Minibinder variants against a Bacillota thioredoxin family protein

The site on this target, a thioredoxin family protein from Bacillota, poses a problem of mixed chemistry. Its helices present leucines and isoleucines beside acidic side chains, while neighboring loops offer glycines, serines and histidines. A binder has to cover the greasy surface without stranding the polar groups around it.

Target sequence: MEKQVTLITIVDEQNQKSIELRDLLLDLAELGEKIECKVYARGENSEVEQAIQADKYPIVALLNEKGQYSGVKFHGVPGGHELNSFILALYNLGGQGQAITSEQLEVIKTLDKPTNIKICVSLSCHLCPDVVVSAQRIAIENEYVEAEMIDLANFKAIKDEYKIMSVPAIIINDEKVYFGAKKLDEILSLLKD

Starting minibinder, 63 residues: DEEKIKKALKRFKKLWDIEKEEFPEFAEDMEKDFDRYMKTILKMLKKLFGDEVNDEYLDFIKQ

A model of the two together, with the target as the first chain:
């Protein structure tokens, strides 16, 4: 890793998945000098909670090398297939990352409106990681974009509200819902509408 | 550090086993796929942290 990445997790002590997430993050952070993990109790630091837009638990957010919220966030323990998504988020934020074309970067840079992307997943879903990684790459490359992985097993209210019947599902700005695997360019097309 | 890598890999195996318990309809397929899963994880960790992470750790987690 070439760039510092800071992991912010806020632990809800009554939520066992928050505790599991914390333990995963601490073990991962020990593997690299460029990864720092900061652990907060829920309610301990309102400035940190506001900076990462903490609204549900479990939670981990990634800060870039400038200490700014990157827009990369996970709600759930990224186990199973989503461990790939988490490791690739570190790889993409912590350096050059996966290959991306100049044309793709140019399109990403044109996004100038606050944008929230929720990627609803199941940990058994083998098609979900590529969507999470692609949406989160957009957030890494554009400060207006937030991309959240949502493990639906932990968030039945979201599943019910948006009538999510299959994964991966993409929720844009809490309004538009799209189903099925999507590549980076397809996600960009949805955001430009 | 070998001790830290082994600790993290044990954590990943624990998470994999929890998923098998939560989704028993997929548990048999997951068990068959464990080697491929861990090879993929080791390859990605090697991309992230360099050559300290290598294929020899696969033997450790297979037992």
């Amino acid at each position: 890793m070439e760039k510092q990445v800071t992991l912010i997790t806020i632990v809800d002590e009554q939520n066992q998945k928050s505790i599991e997430l914390r333990d995963l993050l601490l073990d991962l952070a020990e593997l690299g000098e460029k990864i720092e993990c900061k652990v907060y109790a829920r309610g301990e630091n309102s400035e940190v909670e506001q900076a990462i837009q903490a609204d549900k638990y479990p939670i981990v957010a990634l800060l870039n090398e400038k200490g700014q919220y990157s827009g990369v966030k996970f709600h759930g323990v990224p186990g199973g297939h989503e461990l790939n998504s988490f490791i690739l988020a570190l790889y993409n934020l912590g350096g050059q990352g996966q290959a991306i074309t100049s044309e793709q970067l140019e399109v990403i840079k044109t996004l100038d409106k606050p944008t929230n992307i929720k990627i609803c997943v199941s940990l058994s879903c083998h098609l979900c990681p590529d969507v999470v990684v692609s949406a989160q790459r957009i957030a890494i490359e554009n400060e207006y974009v937030e991309a959240e992985m949502i493990d639906l097993a932990n968030f039945k209210a979201i599943k019910d509200e948006y009538k999510i019947m299959s994964v991966p599902a993409i929720i844009i700005n809490d309004e538009k819902v799209y189903f099925g695997a999507k590549k980076l360019d397809e996600i960009l097309s949805l955001l430009k509408d | 550090d070998e001790e830290k890598i082994k600790k993290a890999l044990k954590r990943f195996k624990k998470l994999w086993d929890i998923e098998k318990e939560e989704f028993p309809e997929f548990a048999e397929d997951m068990e068959k796929d464990f080697d491929r899963y861990m090879k993929t994880i080791l390859k990605m960790l090697k991309k992230l942290f360099g050559d300290e992470v290598n294929d020899e750790y696969l033997d450790f987690i297979k037992q």

All structures and binding outcomes here are computed, and none is measured. In the starting model, binder helix 1 runs across target L31, D27 and L24 toward the loops carrying G80 and S124. Binder helix 2 reaches from those loops along target L83, I87 and Y91. Each round makes one or more replacements in the running best, which is initially the starting design.

Round 1. Applied to this binder, Y37V is predicted to be highly beneficial for binding the target. The helix 2 tyrosine lies against target G80 and hydrogen-bonds to its backbone, whereas valine only grazes target H81 and N84. Binder W16 and D33 now engage target H81, and binder M30 meets target S124, although some contacts lapse, including the salt bridge from binder E22 to target K17. The smaller side chain may let its neighbors settle against the target. Y37V is carried forward.

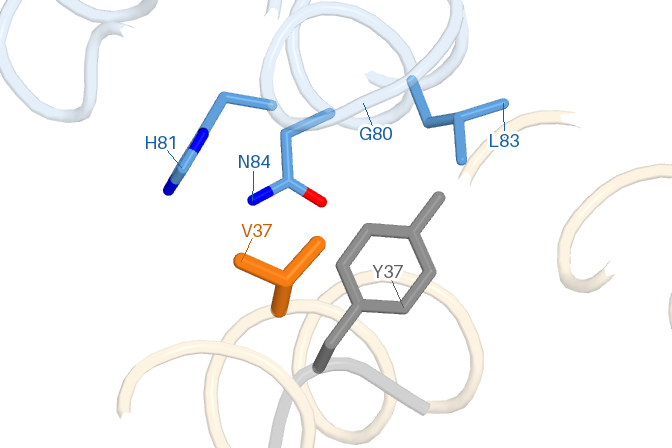
Y37V near target G80, H81, L83 and N84, with the old side chain in gray, the new one in orange and target residues in blue. These views use one predicted model apiece and draw its polar contacts as dashes; the discussion ignores those that don't recur across predictions.

Round 2. With E19F, predicted binding weakens sharply. The glutamate on helix 1 rests against target L123 and S124 and hydrogen-bonds to the S124 backbone. The variant cannot be placed reliably on the target, so its contacts are unknown. A plausible cause is that phenylalanine brings bulk to this loop and cannot supply the hydrogen bond.

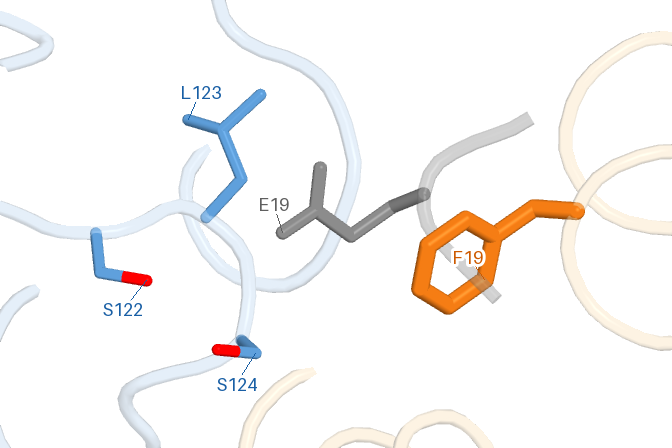
E19F, laid onto the earlier design's pose, beside target S122, L123 and S124.

Round 3. With E19Y + T40H in place, the modelled target is engaged far worse than by the running best. Binder Y19 still touches target L123 but gives up S124 and its backbone hydrogen bond. On helix 2, H40 keeps the threonine's contact with target N84, adds a hydrogen bond to it and reaches target L88. The previous round makes position 19 the likelier culprit, though the effects are not separated.

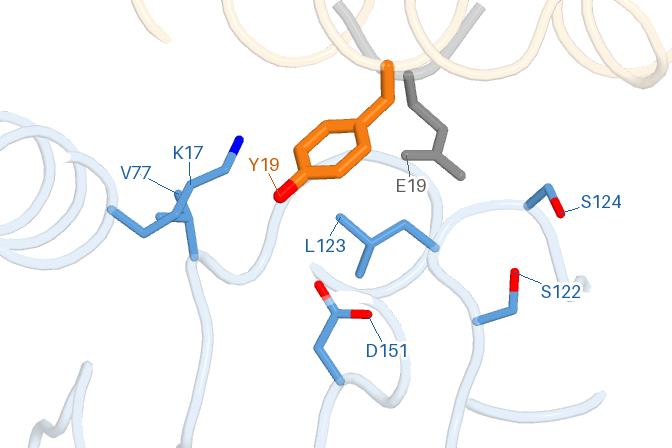
E19Y with target K17, V77, S122, L123, S124 and D151.

Round 4. R11V + W16H is expected to make the binder bind the target much worse. In the running best, binder R11 lies across target D23, L24 and D27 and forms a salt bridge with D27, while binder W16 covers target G80 and H81. No dependable pose emerges for the variant. Shrinking both helix 1 side chains probably removes support at two places, in unknown proportions.

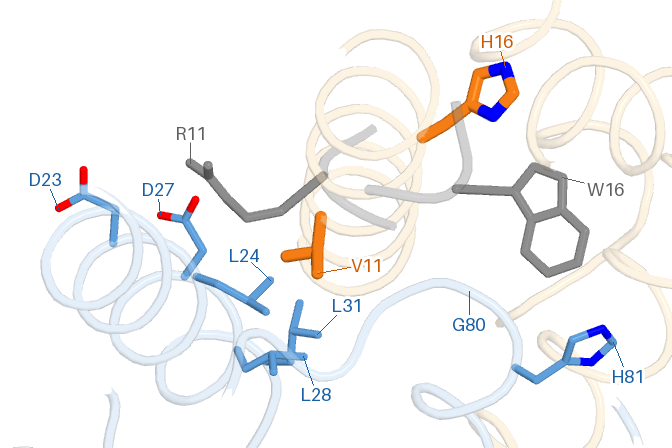
R11V + W16H with target D23, L24, D27, G80 and H81 among the residues drawn.

Round 5. When A8K is introduced, the computed complex with the target is far weaker. The helix 1 alanine sits against target L31, and the lysine variant has no trustworthy placement. A long, charged side chain seems poorly suited to this close approach to a leucine, even with acidic target residues nearby.

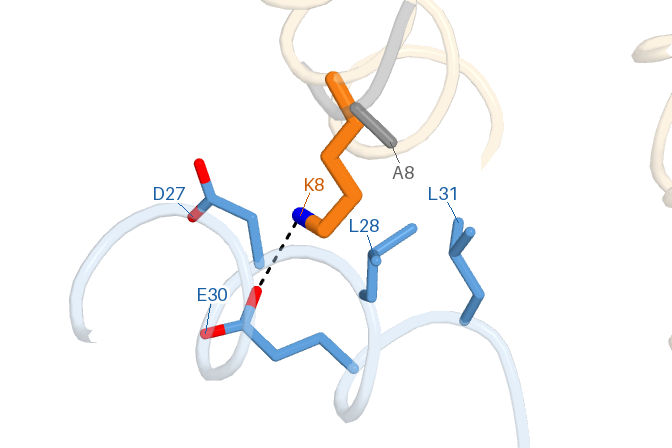
A8K with target D27, L28, E30 and L31.

Round 6. Binding-wise, the F12Y variant is predicted to be severely impaired. Phenylalanine on helix 1 fits among target L24, L28 and L83. Tyrosine keeps L83 but trades the other two leucines for target G79 and G80, hydrogen-bonding to the G80 backbone. The hydroxyl may draw the ring away from the hydrophobic patch, at a cost the new bond does not repay.

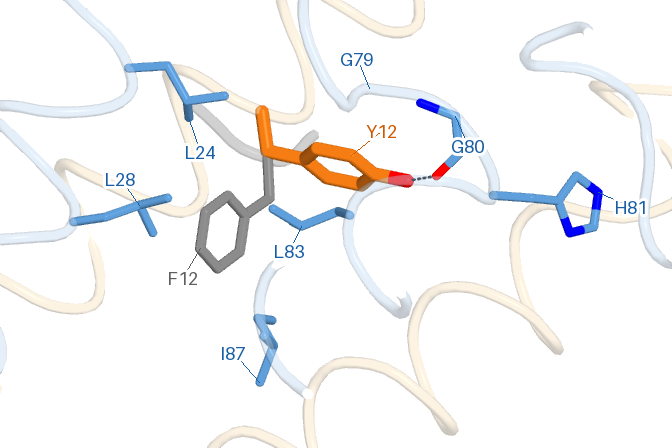
F12Y with target L24, L28, G79, G80, H81, L83 and I87.

Round 7. Applied to this binder, F12G is predicted to be strongly detrimental to binding. Glycine has no side chain to offer the three target leucines that phenylalanine touches, and the variant's pose is uncertain. An unfilled hydrophobic patch and glycine's tendency to loosen a helix could both contribute.

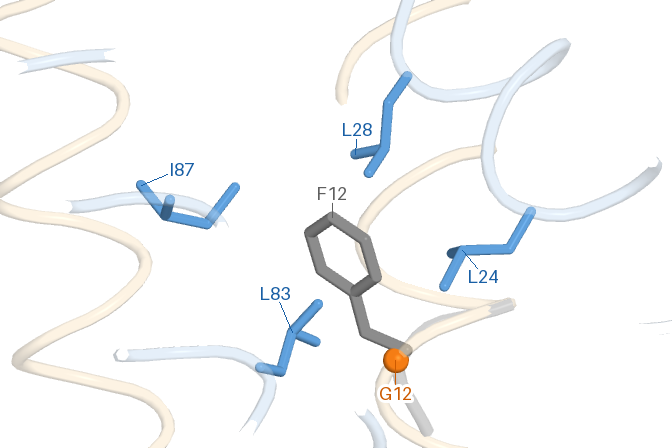
F12G with target L24, L28, L83 and I87.

Round 8. With A8M + R36S, modelled binding weakens. Methionine extends the alanine's contact with target L31 to L24, D27 and L28, but binder K7 and R11 lose their packing against target D27, and binder F12 exchanges target L28 for I87. On helix 2, the arginine only brushes target H81 and H126, and serine makes no lasting contact. Crowding by methionine is a reasonable reading, although R36S may share the cost.

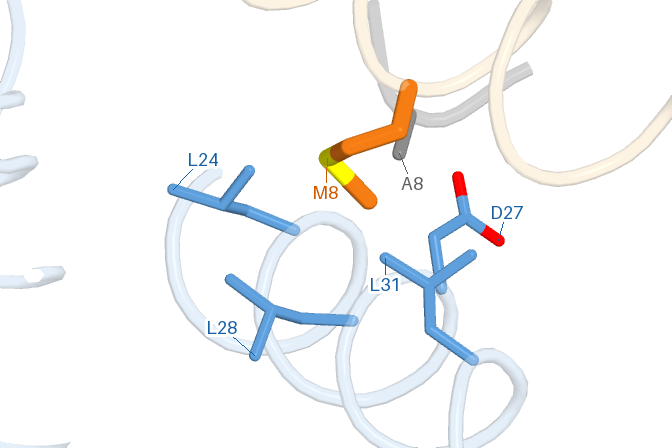
A8M with target L24, D27, L28 and L31.

Round 9. With M38Y in place, the target is predicted to be engaged worse than by the running best. Both side chains at this helix 2 position only skim target L83, and binder L45 gains a contact with target I87. These contacts do not explain the decline.

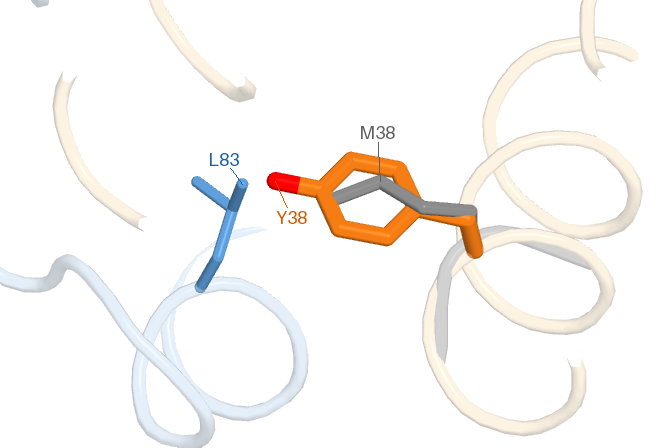
M38Y beside target L83.

Round 10. R11I makes the binder bind the target far worse in the prediction. No reliable complex is available to inspect, but isoleucine cannot reproduce the arginine's salt bridge with target D27. Because this replacement stands alone, it suggests that hydrophobic bulk near target L24 is not enough at binder position 11.

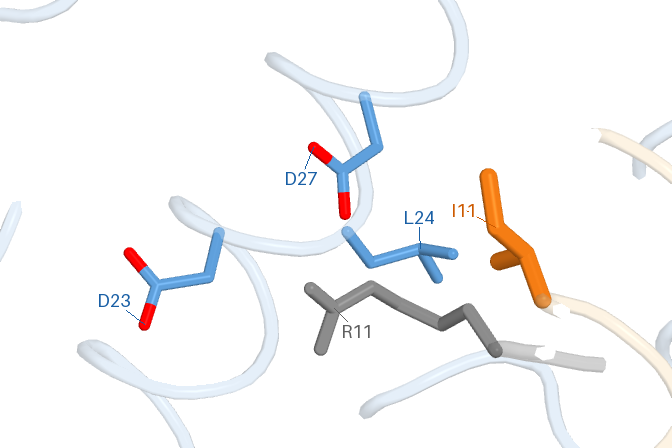
R11I with target D23, L24 and D27.

Round 11. When R11K + K47W is introduced, the predicted complex is much weaker. Binder K11 keeps the salt bridge with target D27 and the contact with L24, but lacks the arginine's packing against D23 and D27. On helix 2, W47 retains the lysine's contact with target Y91, adds M1 and G95, and makes a backbone hydrogen bond with M1. Meanwhile, binder L48 loses target Y91 and binder F49 loses target M1. Either replacement could be responsible, and keeping the charge at position 11 does not protect this pair.

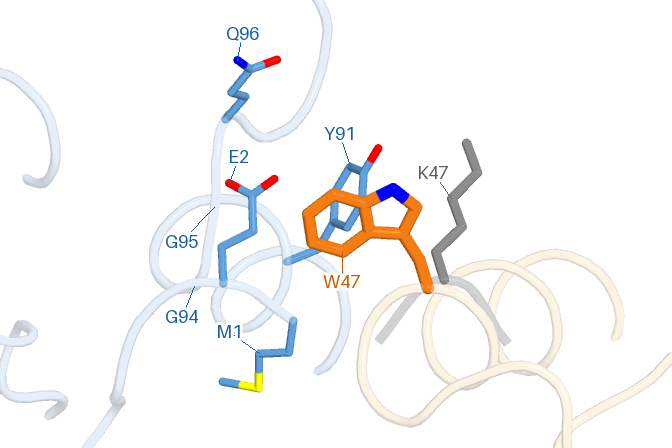
K47W with target M1, E2, Y91, G94, G95 and Q96.

Round 12. Binding-wise, the K7H variant is computed to be essentially unchanged. Histidine on helix 1 stays against target D27, with a hydrogen bond in place of the lysine's salt bridge, and binder K4 gains a salt bridge with target E30. These polar exchanges may roughly cancel. The running best keeps K7.

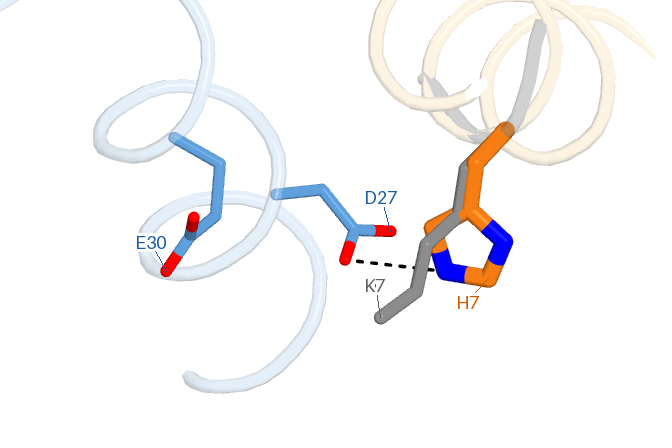
K7H with target D27 and E30.

Round 13. Applied to this binder, V37Q is predicted to be detrimental to binding. Where valine scarcely reaches target H81 and N84, glutamine presses against the first and hydrogen-bonds to the second. The salt bridge from binder E22 to target K17 also returns, as does the contact of binder I41 with target I87. The added contacts do not account for the loss, but together with round 1 the result suggests a preference for a compact, nonpolar side chain here.

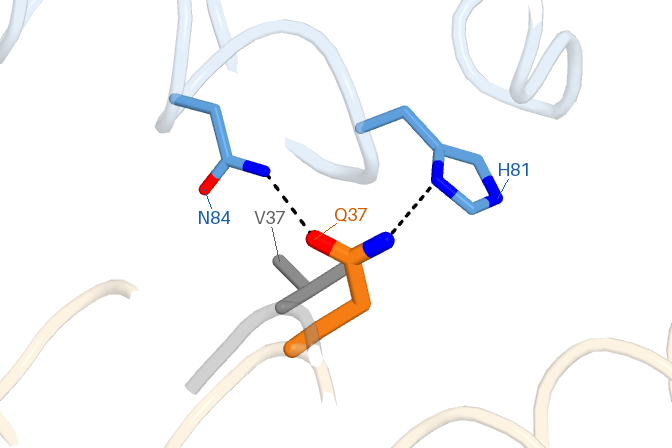
V37Q with target H81 and N84.

Round 14. With R11D, expected binding weakens greatly. The arginine's salt bridge gives way to a carboxylate close to target D27, and binder K7 stops packing against that residue. Binder E19 also approaches the like charge of target E20, though binder E19 and E22 both gain salt bridges with target K17. Repulsion along the acidic target helix is the likely explanation.

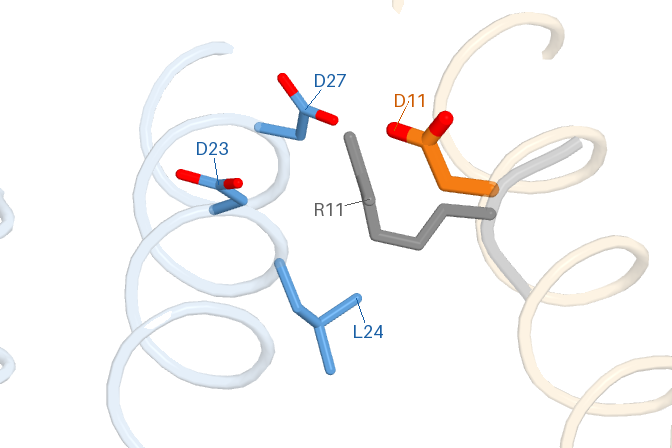
R11D with target D23, L24 and D27.

Round 15. With F12M in place, the target is predicted to be engaged better than by the running best. Methionine keeps the contacts with target L28 and L83 and lets go of L24. Binder R11 gains a hydrogen bond to the backbone of target D23, and binder L45 meets target I87. Set beside tyrosine and glycine, this suggests that the patch favors nonpolar bulk, with a flexible chain fitting more easily than a ring. F12M joins Y37V in the running best.

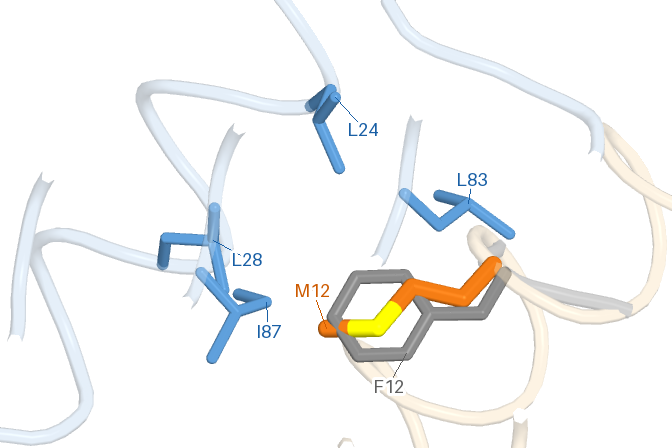
F12M with target L24, L28, L83 and I87.

Round 16. F23D + M44Y is expected to make the binder bind the target better. In the binder's loop, aspartate keeps the phenylalanine's contact with target S124 and adds a hydrogen bond. On helix 2, tyrosine covers target L88 and Y91 as methionine does, but leaves I87. Binder E19 picks up packing and a backbone hydrogen bond at target S124, and binder E22 pairs with target K17. In exchange, binder M12 loses target L28 and binder D33 loses its hydrogen bond to target H81. The polar network around target S124 may drive the gain, but neither replacement is tested alone. Both are carried forward.

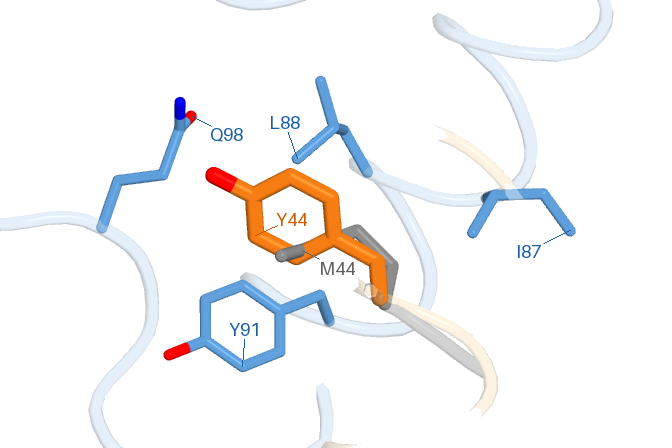
M44Y with target I87, L88, Y91 and Q98.

Round 17. When L15M is introduced, the modelled complex is about as tight as before. Leucine on helix 1 touches target L24 and V77, while methionine keeps V77 and makes a backbone-to-backbone hydrogen bond with target G80. Binder M12 regains target L28, but binder R11 loses its hydrogen bond to target D23 and its packing against D27. The trade appears even, and L15 stays.

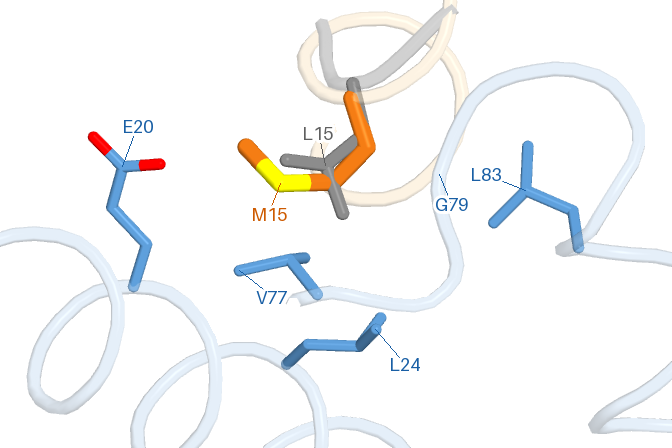
L15M with target E20, L24, V77, G79 and L83.

Round 18. Binding-wise, the R11H variant is predicted to be about unchanged. Histidine preserves the packing against target D23 and L24 and substitutes a hydrogen bond for the salt bridge with D27, while binder A8 loses its contact with target D27. In this background, a polar link combined with that packing seems sufficient without a salt bridge. The running best keeps R11.

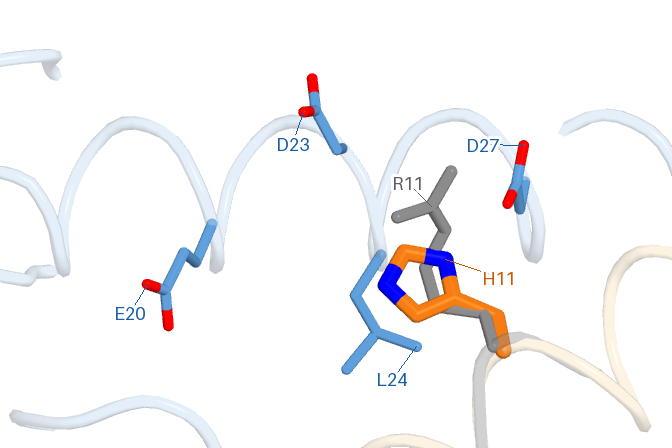
R11H with target E20, D23, L24 and D27.

The best design overall is the round 16 variant, F12M + F23D + Y37V + M44Y. It is predicted to bind far better than the start, and its interface is modelled with confidence.

Final sequence: DEEKIKKALKRMKKLWDIEKEEDPEFAEDMEKDFDRVMKTILKYLKKLFGDEVNDEYLDFIKQ

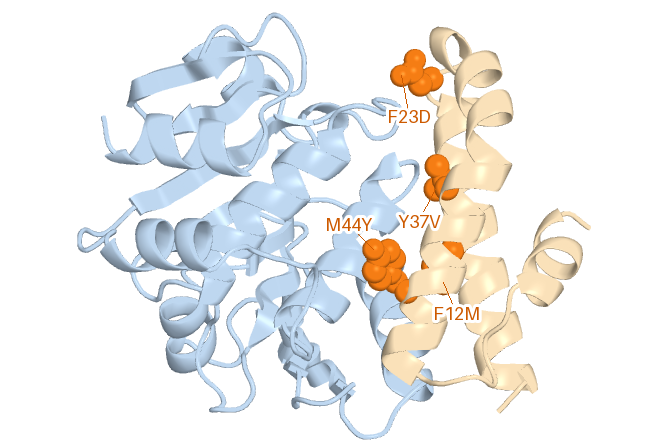
The whole final complex, with the target in pale blue, the binder in pale orange and the side chains that differ from the start as orange spheres.

On binder helix 1, the predictions favor a small residue at position 8 against target L31 and a flexible hydrophobe at 12 against target L83. Leucine and methionine serve about equally at 15. Binder positions 7 and 11 do well with polar partners for target D27: lysine or histidine at 7, and arginine or histidine at 11. Binder W16 covers target G80 and H81, and glutamate at 19 is favored for reaching the backbone of target S124.

Further along the binder, the predictions favor compact valine at 37 and, as a pair, aspartate at 23 beside target S124 with tyrosine at 44 over target L88 and Y91. Binder I41, L45, L48 and F49 complete the modelled hydrophobic face, though none is varied. The predictions argue against lysine at 8, an acidic or purely aliphatic residue at 11, glycine or tyrosine at 12, aromatic rings at 19, tyrosine or glutamine at 37, and tyrosine at 38. They also caution against choosing a side chain for an extra hydrogen bond alone, since at positions 12 and 37 the residues that make one rank below the best nonpolar choices.